# Point mutations in a minibinder against an HPt domain-containing protein

The target, an HPt domain-containing protein from Comamonadaceae: MGKMILSFNASPIVPDAMSWQPAVGLSRLDHDEVLMGEIIALLETALRDRVLDVNMRAHSNDFNSLRQLTHSQLPSLKILGFDQQAKVFEAFESAVVMSDELACKRLTPMVQKIWMSTIESLTQHQRTVAP

The starting binder, of 79 residues: SKIRDILDLFEIFVEEAENNEDKVEHVKKIIKIILRVLKEEPDPSKSIRSEFLKLLNKISKISDELYEYFKKIYKEYFE

Predicted starting complex, target first:
Amino acid sequence: MGKMILSFNASPIVPDAMSWQPAVGLSRLDHDEVLMGEIIALLETALRDRVLDVNMRAHSNDFNSLRQLTHSQLPSLKILGFDQQAKVFEAFESAVVMSDELACKRLTPMVQKIWMSTIESLTQHQRTVAP
Amino acid sequence: SKIRDILDLFEIFVEEAENNEDKVEHVKKIIKIILRVLKEEPDPSKSIRSEFLKLLNKISKISDELYEYFKKIYKEYFE
């Protein structure tokens, strides 16, 4: 069973979305820039479509629904090299499955921040590669 | 591998589309991606055949059109 970073309870560890390294995703996709661009567009659309839903579920502490939203994004995050963000979503899923309410409440604002910062990272990247 | 990562992505979106018709267009886009990857890197050992068949069965629950499209891809590359 994959274990999150052991410093989990000391202070929140929120991955810096500015540290996203697109080269990791390109390497995983054999430097296929067209394919990577298509996956980026798919992820950005999926994230933008659900921002309001994520915020509603977070504010109502609807952890099961929020988990479904984060779970949906894991393959794209991993393919594209958002590995630290994916680990936070996985930790949130584990907390939900184990009914660890304190961890769920602590991780929820991290999920929200990652949702928004990932959108920003993808948008910024597309500005640098699109006319 | 690239194809296995994309199939994992595909399965998630197919399952979402079972519960939300608005998500069927995402499934269609991913099928096009799968086809392009297979054209560039066919799986001659057919190591992903069973996963492909599982997904074909799931697609049958959400769209007859996408089922026929995915079935043509299956027949071309794995039959």
């Amino acid at each position: 069973m994959g274990k999150m970073i052991l410093s989990f309870n000391a202070s929140p560890i929120v991955p810096d979305a500015m540290s996203w390294q697109p080269a990791v995703g390109l390497s995983r996709l054999d430097h296929d820039e067209v394919l990577m661009g298509e996956i980026i567009a798919l992820l950005e659309t999926a994230l933008r479509d659900r921002v309001l839903d994520v915020n509603m579920r977070a504010h109502s502490n609807d952890f099961n629904s929020l988990r479904q939203l984060t779970h949906s994004q894991l393959p794209s995050l991993k393919i594209l090299g958002f590995d630290q963000q994916a680990k936070v979503f996985e930790a949130f899923e584990s907390a939900v499955v184990m009914s660890d309410e304190l961890a769920c409440k602590r991780l929820t604002p991290m999920v929200q921040k990652i949702w928004m910062s990932t959108i920003e990272s993808l948008t910024q990247h597309q500005r640098t590669v699109a006319p | 591998s690239k194809i296995r990562d994309i199939l994992d992505l595909f399965e998630i979106f197919v399952e979402e589309a079972e519960n939300n018709e608005d998500k069927v267009e995402h499934v269609k886009k991913i099928i096009k991606i799968i086809l392009r990857v297979l054209k560039e890197e066919p799986d001659p050992s057919k190591s992903i055949r069973s996963e492909f068949l599982k997904l074909l069965n799931k697609i049958s629950k959400i769209s007859d059109e996408l089922y026929e499209y995915f079935k043509k891809i299956y027949k071309e590359y794995f039959e």

The target's site was mostly helical. Leu29, Val34, Leu35, Ile39, Leu42, Pro75 and Ile79 supplied nonpolar surface, accompanied by Ser72, Ser76, basic Arg28 and three acids: Glu38 and the loop residues Asp30 and Asp32. The binder faced it with its first two helices.

All structures and effects reported here are a structural model's predictions, plausible but never measured. Each mutant was made from, and compared with, the running best.

## Threonine in place of Ile33

Ile33, on the binder's second helix, lay against the target's Leu35 and Glu38. Threonine here was inferior by the score, and the mutant could not be placed reliably on the target. The smaller, more polar side chain probably covered Leu35 less well.

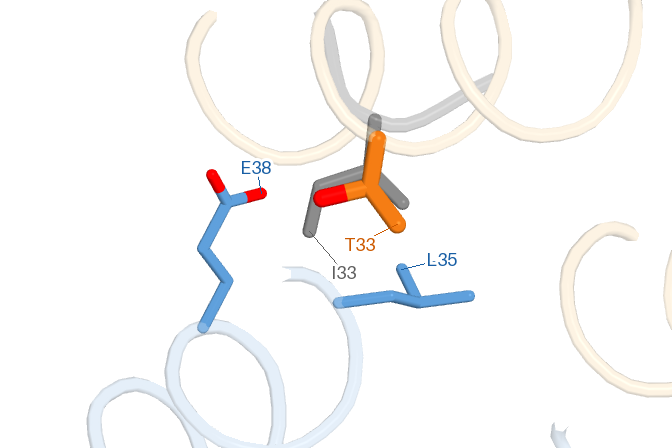
Thr33 (orange) overlaid on the earlier pose with Ile33 (gray), beside target Leu35 and Glu38 (blue). In every panel, a dashed line is a polar contact in that particular model; some don't hold up in repeat predictions, and the text doesn't count them.

## Lysine in place of Ile33

The same isoleucine, next to target Leu35 and Glu38, was changed to lysine. The mutation was predicted to be deleterious, leaving the binding mode uncertain. Although lysine could in principle pair with Glu38, both replacements suggested that nonpolar packing mattered more here.

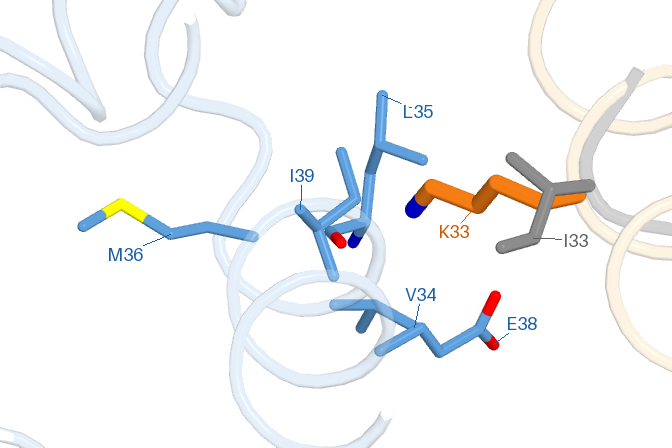
Lys33 overlaid on the earlier pose, with target Val34, Leu35, Met36, Glu38 and Ile39.

## Aspartate in place of Arg36

The binder's Arg36 touched target Leu35 and formed a salt bridge with Glu38. Aspartate was expected to reduce affinity. No dependable pose emerged, plausibly because an attraction to this acidic patch had become a repulsion.

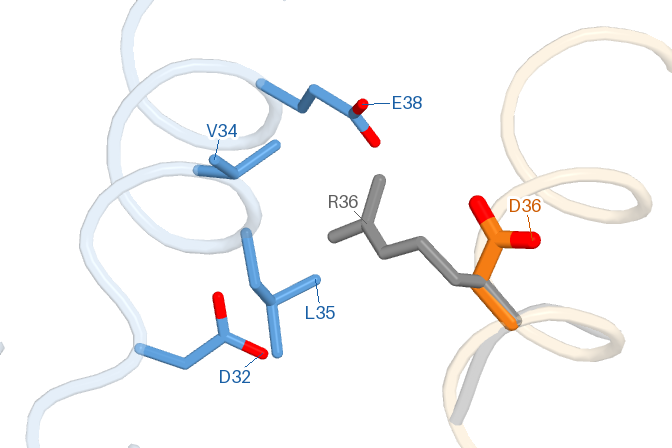
Asp36 overlaid on the earlier pose, with target Asp32, Val34, Leu35 and Glu38.

## Leucine in place of Asp5

Asp5, on the binder's first helix, rested against the target's Ile79. The leucine mutant was superior by the score and became the running best. Leu5 kept that contact, and the binder's Leu9 gained one with target Ile39. A hydrocarbon side chain presumably suited Ile79 better than a carboxylate, which is costly to strip of water.

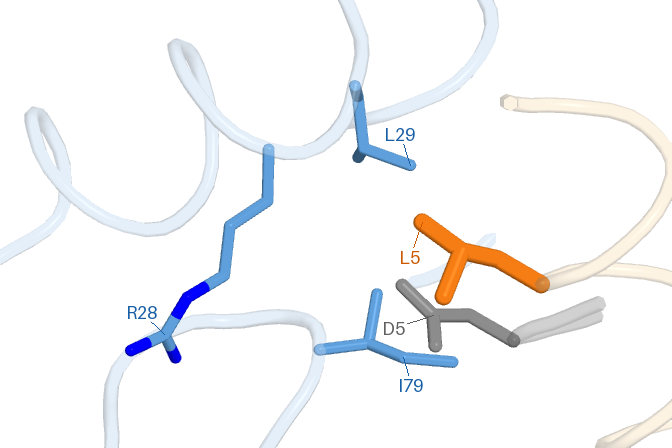
The Asp5-to-leucine mutation, with target Arg28, Leu29 and Ile79.

## Glutamine in place of Leu5

The new Leu5, in contact with target Ile79, was exchanged for glutamine. This was predicted to be deleterious. Gln5 still reached Ile79, but the binder's Lys2 lost its packing against target Asp30. Merely lacking a charge seemed insufficient at a position that favored hydrophobic surface.

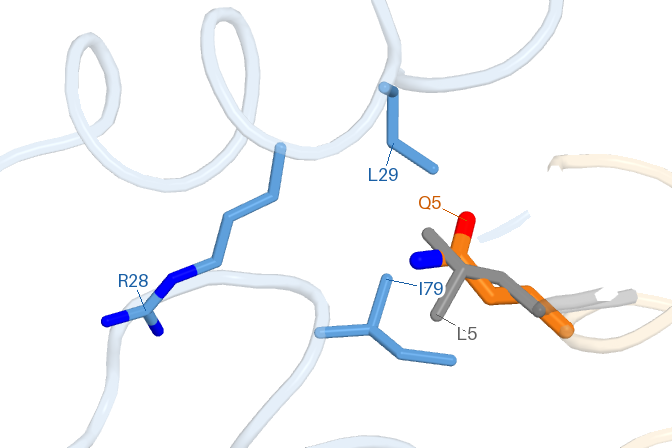
The Leu5-to-glutamine mutation, with target Arg28, Leu29 and Ile79.

## Tyrosine in place of Arg36

In the running best, Arg36 made salt bridges with both Asp32 and Glu38 of the target. Tyrosine proved inferior by the score. It lay against Asp32 and hydrogen-bonded to it, but a neutral hydroxyl apparently could not replace a positive charge shared between two acids.

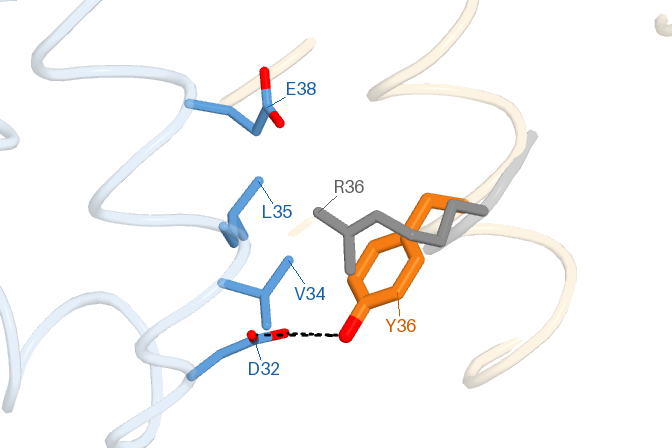
The Arg36-to-tyrosine mutation, with target Asp32, Val34, Leu35 and Glu38.

## Valine in place of Lys2

Near the binder's N-terminus, Lys2 touched target Leu29, Asp30, Asp32 and Leu35, forming a salt bridge with Asp32. Valine was expected to reduce affinity sharply, and the arrangement of the complex became doubtful. Lysine offers a long hydrocarbon stem and a charged tip, and valine probably lacked both the reach and the charge for this mixed surface.

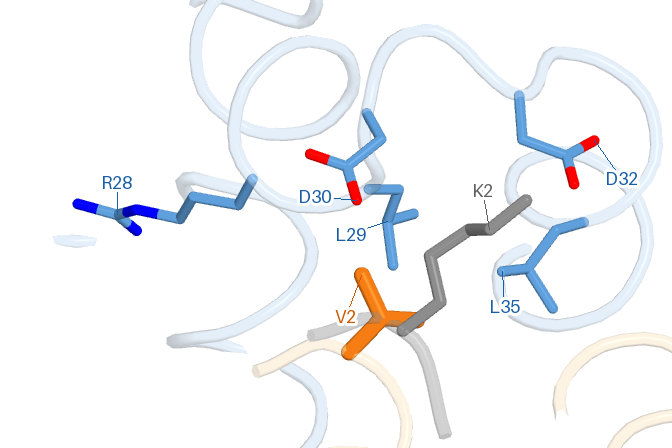
The Lys2-to-valine mutation, with target Arg28, Leu29, Asp30, Asp32 and Leu35.

## Phenylalanine in place of Val37

The binder's Val37 had touched target Leu35 in the starting design but had no consistent target contact in the running best. Phenylalanine was predicted to be strongly deleterious, with no convincing placement of the binder. The contacts did not explain this, although the ring may have been too bulky for the space.

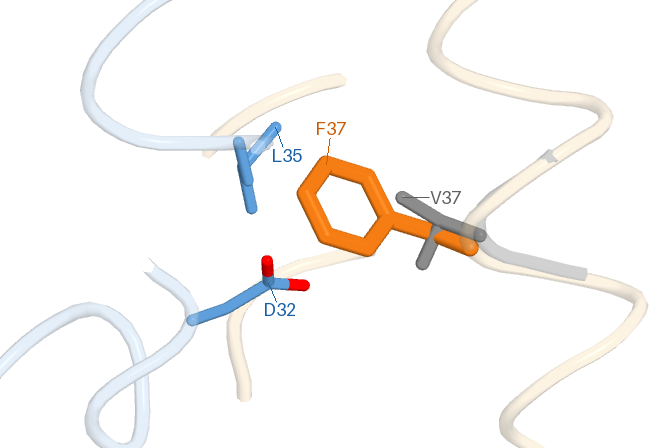
Phe37 overlaid on the earlier pose, with target Asp32 and Leu35.

## Isoleucine in place of Leu5

Leu5, lying against target Ile79, was replaced by its isomer. The mutation was predicted to be neutral, so leucine stayed. Ile5 touched target Leu29 as well as Ile79, and the binder's Arg36 picked up target Val34. The added contacts brought no evident gain, and either large aliphatic side chain seemed adequate.

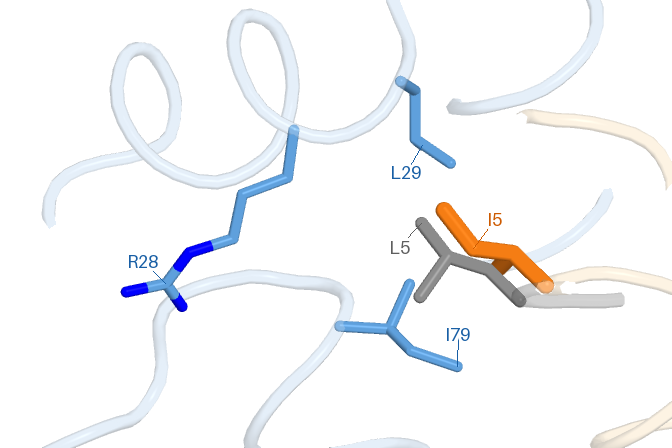
The Leu5-to-isoleucine mutation, with target Arg28, Leu29 and Ile79.

## Serine in place of Val37

Val37, still without a persistent target partner, was next changed to serine. The mutant was far inferior by the score, and its pose was unresolved. Since a larger ring and a smaller polar group both fared badly, the position may have required a compact hydrophobic residue, perhaps for the binder's own packing.

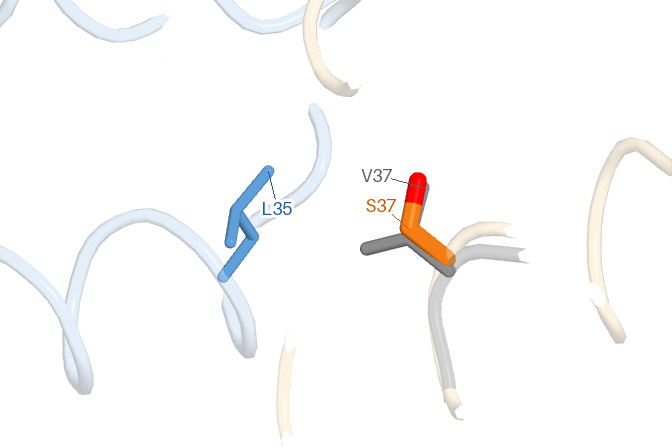
Ser37 overlaid on the earlier pose, with target Leu35.

## Glutamate in place of Arg36

Glutamate replaced the arginine that bridged target Asp32 and Glu38. A large loss of affinity was expected, and the model settled on no trustworthy complex. All three replacements had removed the positive charge, which pointed to electrostatic complementarity as this position's main contribution.

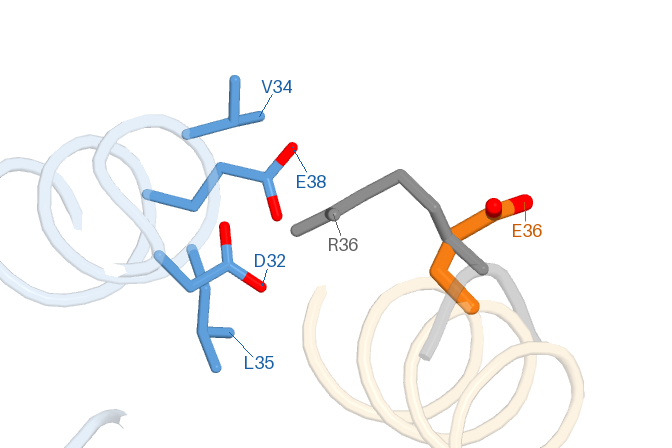
The Arg36-to-glutamate mutation, with target Asp32, Val34, Leu35 and Glu38.

## Phenylalanine in place of Glu16

Glu16, on the binder's first helix, was hydrogen-bonded to target Ser72. Phenylalanine was predicted to be highly deleterious, and the binder's position became uncertain. The ring could not reproduce that bond, and its bulk may also have been unwelcome.

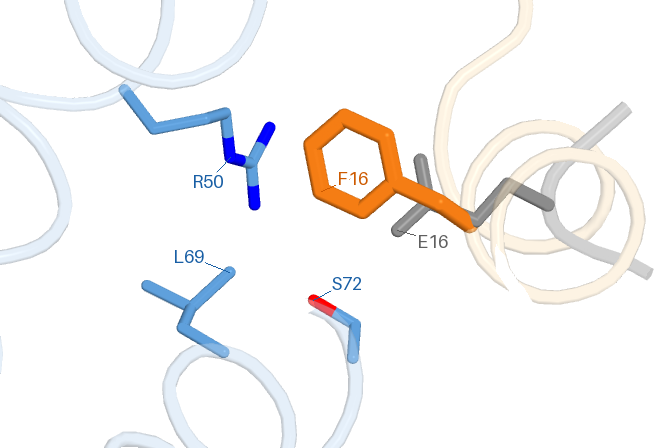
The Glu16-to-phenylalanine mutation, with target Arg50, Leu69 and Ser72.

## Glutamine in place of Phe13

The binder's Phe13 had originally met target Leu42 and Ala46, but held no regular contact in the running best. Glutamine was expected to enhance affinity and was carried forward.

Gln13 only grazed target Leu42 and Ser76. The binder's Phe10 gained packing against Leu42 and its Glu16 against Ser72, while its Ile30 left Leu42 and its Lys23 lost a salt bridge to target Asp49. Removing an underused ring may have let the neighbors settle differently.

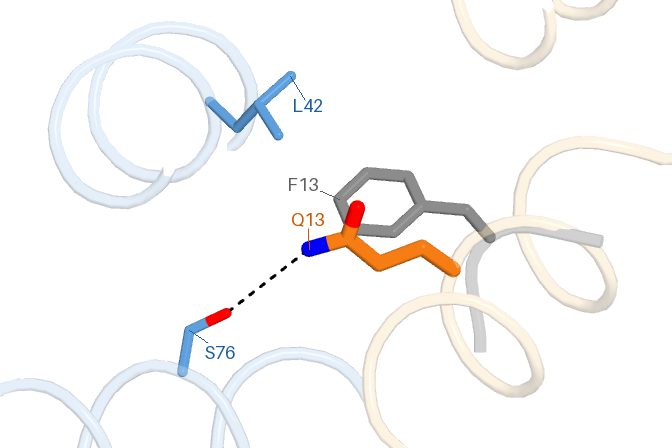
The Phe13-to-glutamine mutation, with target Leu42 and Ser76.

## Valine in place of Leu9

The binder's Leu9 sat among target Ile39, Pro75, Ser76 and Ile79. Valine was inferior by the score. It retained the last three partners but not Ile39, suggesting that the shorter side chain filled this space less completely.

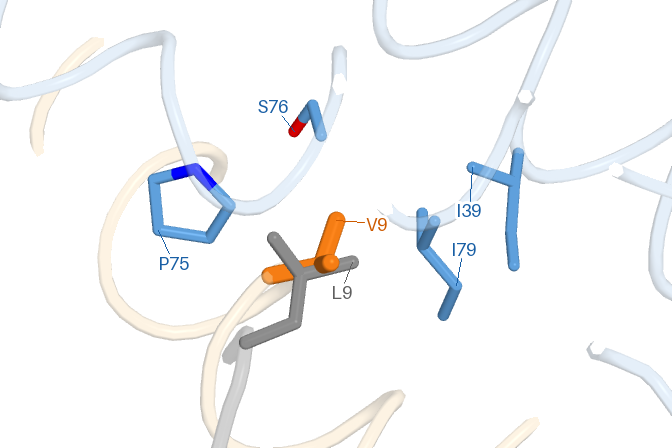
The Leu9-to-valine mutation, with target Ile39, Pro75, Ser76 and Ile79.

## Alanine in place of Leu5

By this stage Leu5 only brushed target Arg28 and Ile79. Alanine was predicted to be severely deleterious.

Ala5 touched Ile79, and the binder gained a backbone hydrogen bond from Lys2 to target Asp30 and a contact from Ile6 to target Ile39. However, its Leu9 lost Pro75, Ser76 and Ile79, and its Lys23 approached the like-charged target Arg50. Leucine's bulk had probably helped to seat the whole helix.

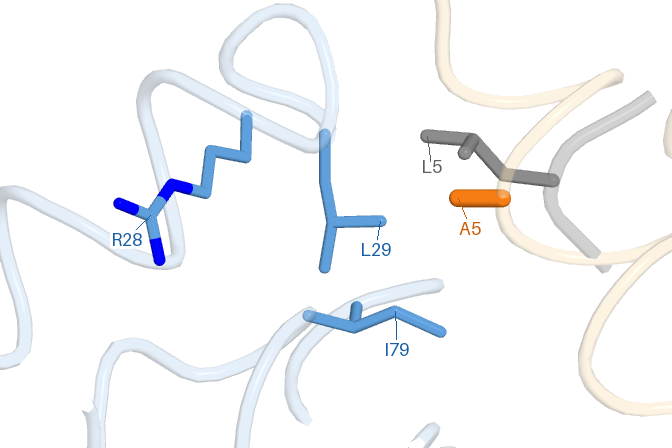
The Leu5-to-alanine mutation, with target Arg28, Leu29 and Ile79.

## Tryptophan in place of Leu9

Tryptophan was tried where Leu9 met target Ile39, Pro75, Ser76 and Ile79. It was about equal by the score and was not adopted.

Trp9 kept those partners, added target Leu42 and hydrogen-bonded to Ser76. The binder's His26 also reached Leu42, but its Phe10 lost that contact and its Lys23 neared target Arg50. There appeared to be room for the ring, with gains and losses perhaps cancelling.

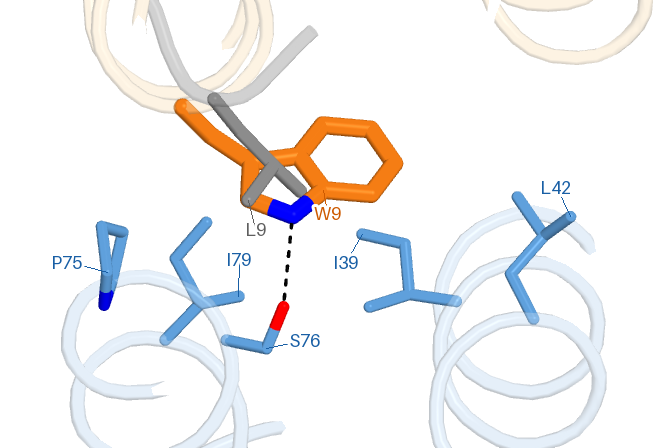
The Leu9-to-tryptophan mutation, with target Ile39, Leu42, Pro75, Ser76 and Ile79.

## Valine in place of Ile59

Ile59, on the binder's third helix, had no sustained contact with the target. Valine was predicted to be beneficial, and this mutant became the running best.

Val59 likewise stayed clear of the target. The binder's Lys2 gained a backbone hydrogen bond to target Asp30 and its Leu5 packed against Arg28, while its Leu9 lost Ile39 and its Glu16 stopped packing against Ser72. These shifts offered no clear explanation, though repacking within the binder was possible.

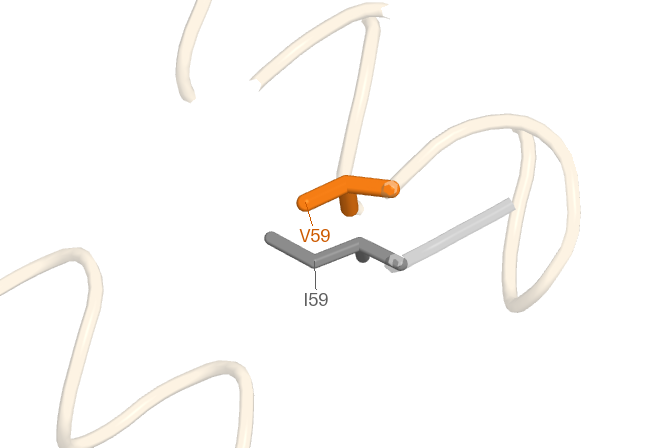
The Ile59-to-valine mutation, with no target residue near enough to be drawn.

## Valine in place of Leu9, alongside Val59

Leu9 now touched target Pro75, Ser76 and Ile79. In this background, valine was expected to reduce affinity greatly. Val9 kept the same partners and the binder's Ile12 gained target Ser72, but its Lys2 lost both the backbone bond to Asp30 and the packing against Asp32. Loss of Ile39 could not be the explanation this time, so too little bulk may instead have unsettled the helix.

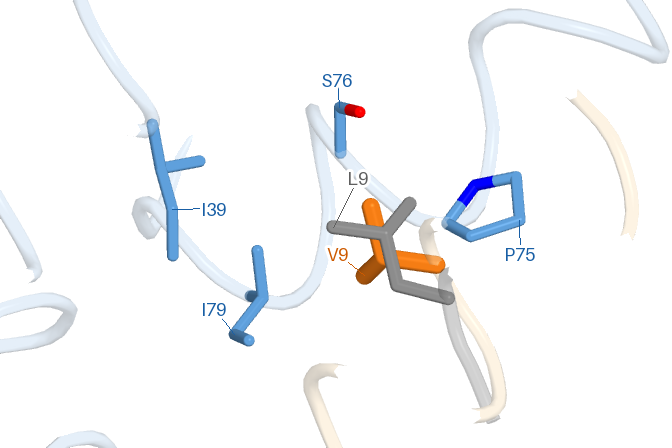
The Leu9-to-valine mutation in the Val59 background, with target Ile39, Pro75, Ser76 and Ile79.

## Isoleucine in place of Lys29

Lys29, on the binder's second helix, leaned against target Leu42. Isoleucine was predicted to be neutral, and lysine was retained.

Ile29 kept that contact, which presumably needed only hydrocarbon. The binder's Ile12 gained target Ser72 and its Glu16 formed a salt bridge with Arg50. Against this, its Lys23 drew near Arg50, its Phe10 left Leu42, and its Lys2 lost the Asp30 backbone bond and the Asp32 packing.

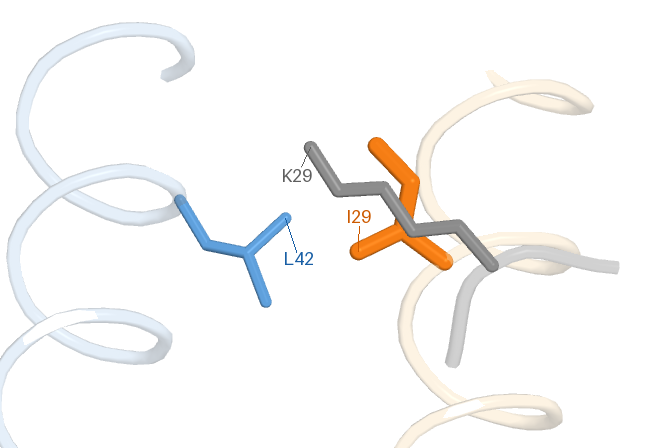
The Lys29-to-isoleucine mutation, with target Leu42.

## The resulting design

The best design overall carried leucine in place of Asp5, glutamine in place of Phe13 and valine in place of Ile59. It was far superior to the starting binder by the score, and its interface was predicted with confidence.

Its sequence: SKIRLILDLFEIQVEEAENNEDKVEHVKKIIKIILRVLKEEPDPSKSIRSEFLKLLNKVSKISDELYEYFKKIYKEYFE

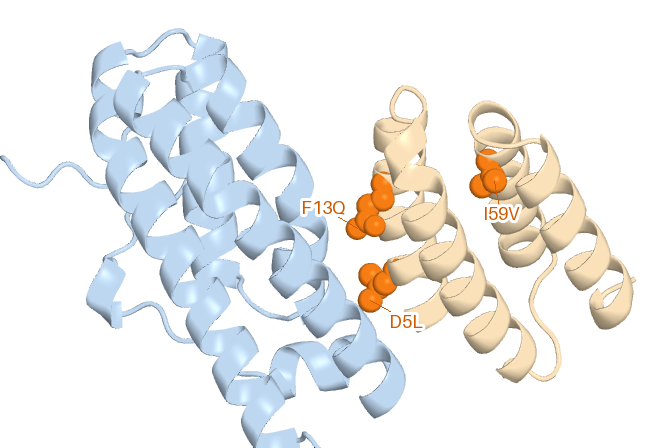
The final complex, with the target pale blue, the binder pale orange and the side chains that differ from the start as orange spheres.

## What the target asks of a binder

The predictions favored long, positively charged side chains facing the target's acids: the binder's Lys2 at Asp30 and Asp32, and its Arg36 at Glu38. They also favored keeping the binder's Glu16 as a hydrogen-bond partner for target Ser72.

Between these polar anchors, they favored well-sized hydrophobic residues. Binder position 5, near target Arg28 and Ile79, suited leucine or isoleucine. Position 9, against Pro75, Ser76 and Ile79, suited leucine and tolerated tryptophan. Ile33 and Val37 were best left in place beside target Glu38 and Leu35. The binder's Ile6, Phe10 and Ile12 covered target Leu35, Leu42 and Pro75, respectively, but were never varied. Position 29 accepted lysine or isoleucine, while glutamine at 13 and valine at 59 were preferred for less certain reasons.

The predictions disfavored removing or reversing the positive charges at binder positions 2 and 36, small or polar residues at 5, valine at 9, threonine or lysine at 33, serine at 37, and phenylalanine at 16 or 37. Additional contacts alone did not ensure higher predicted affinity.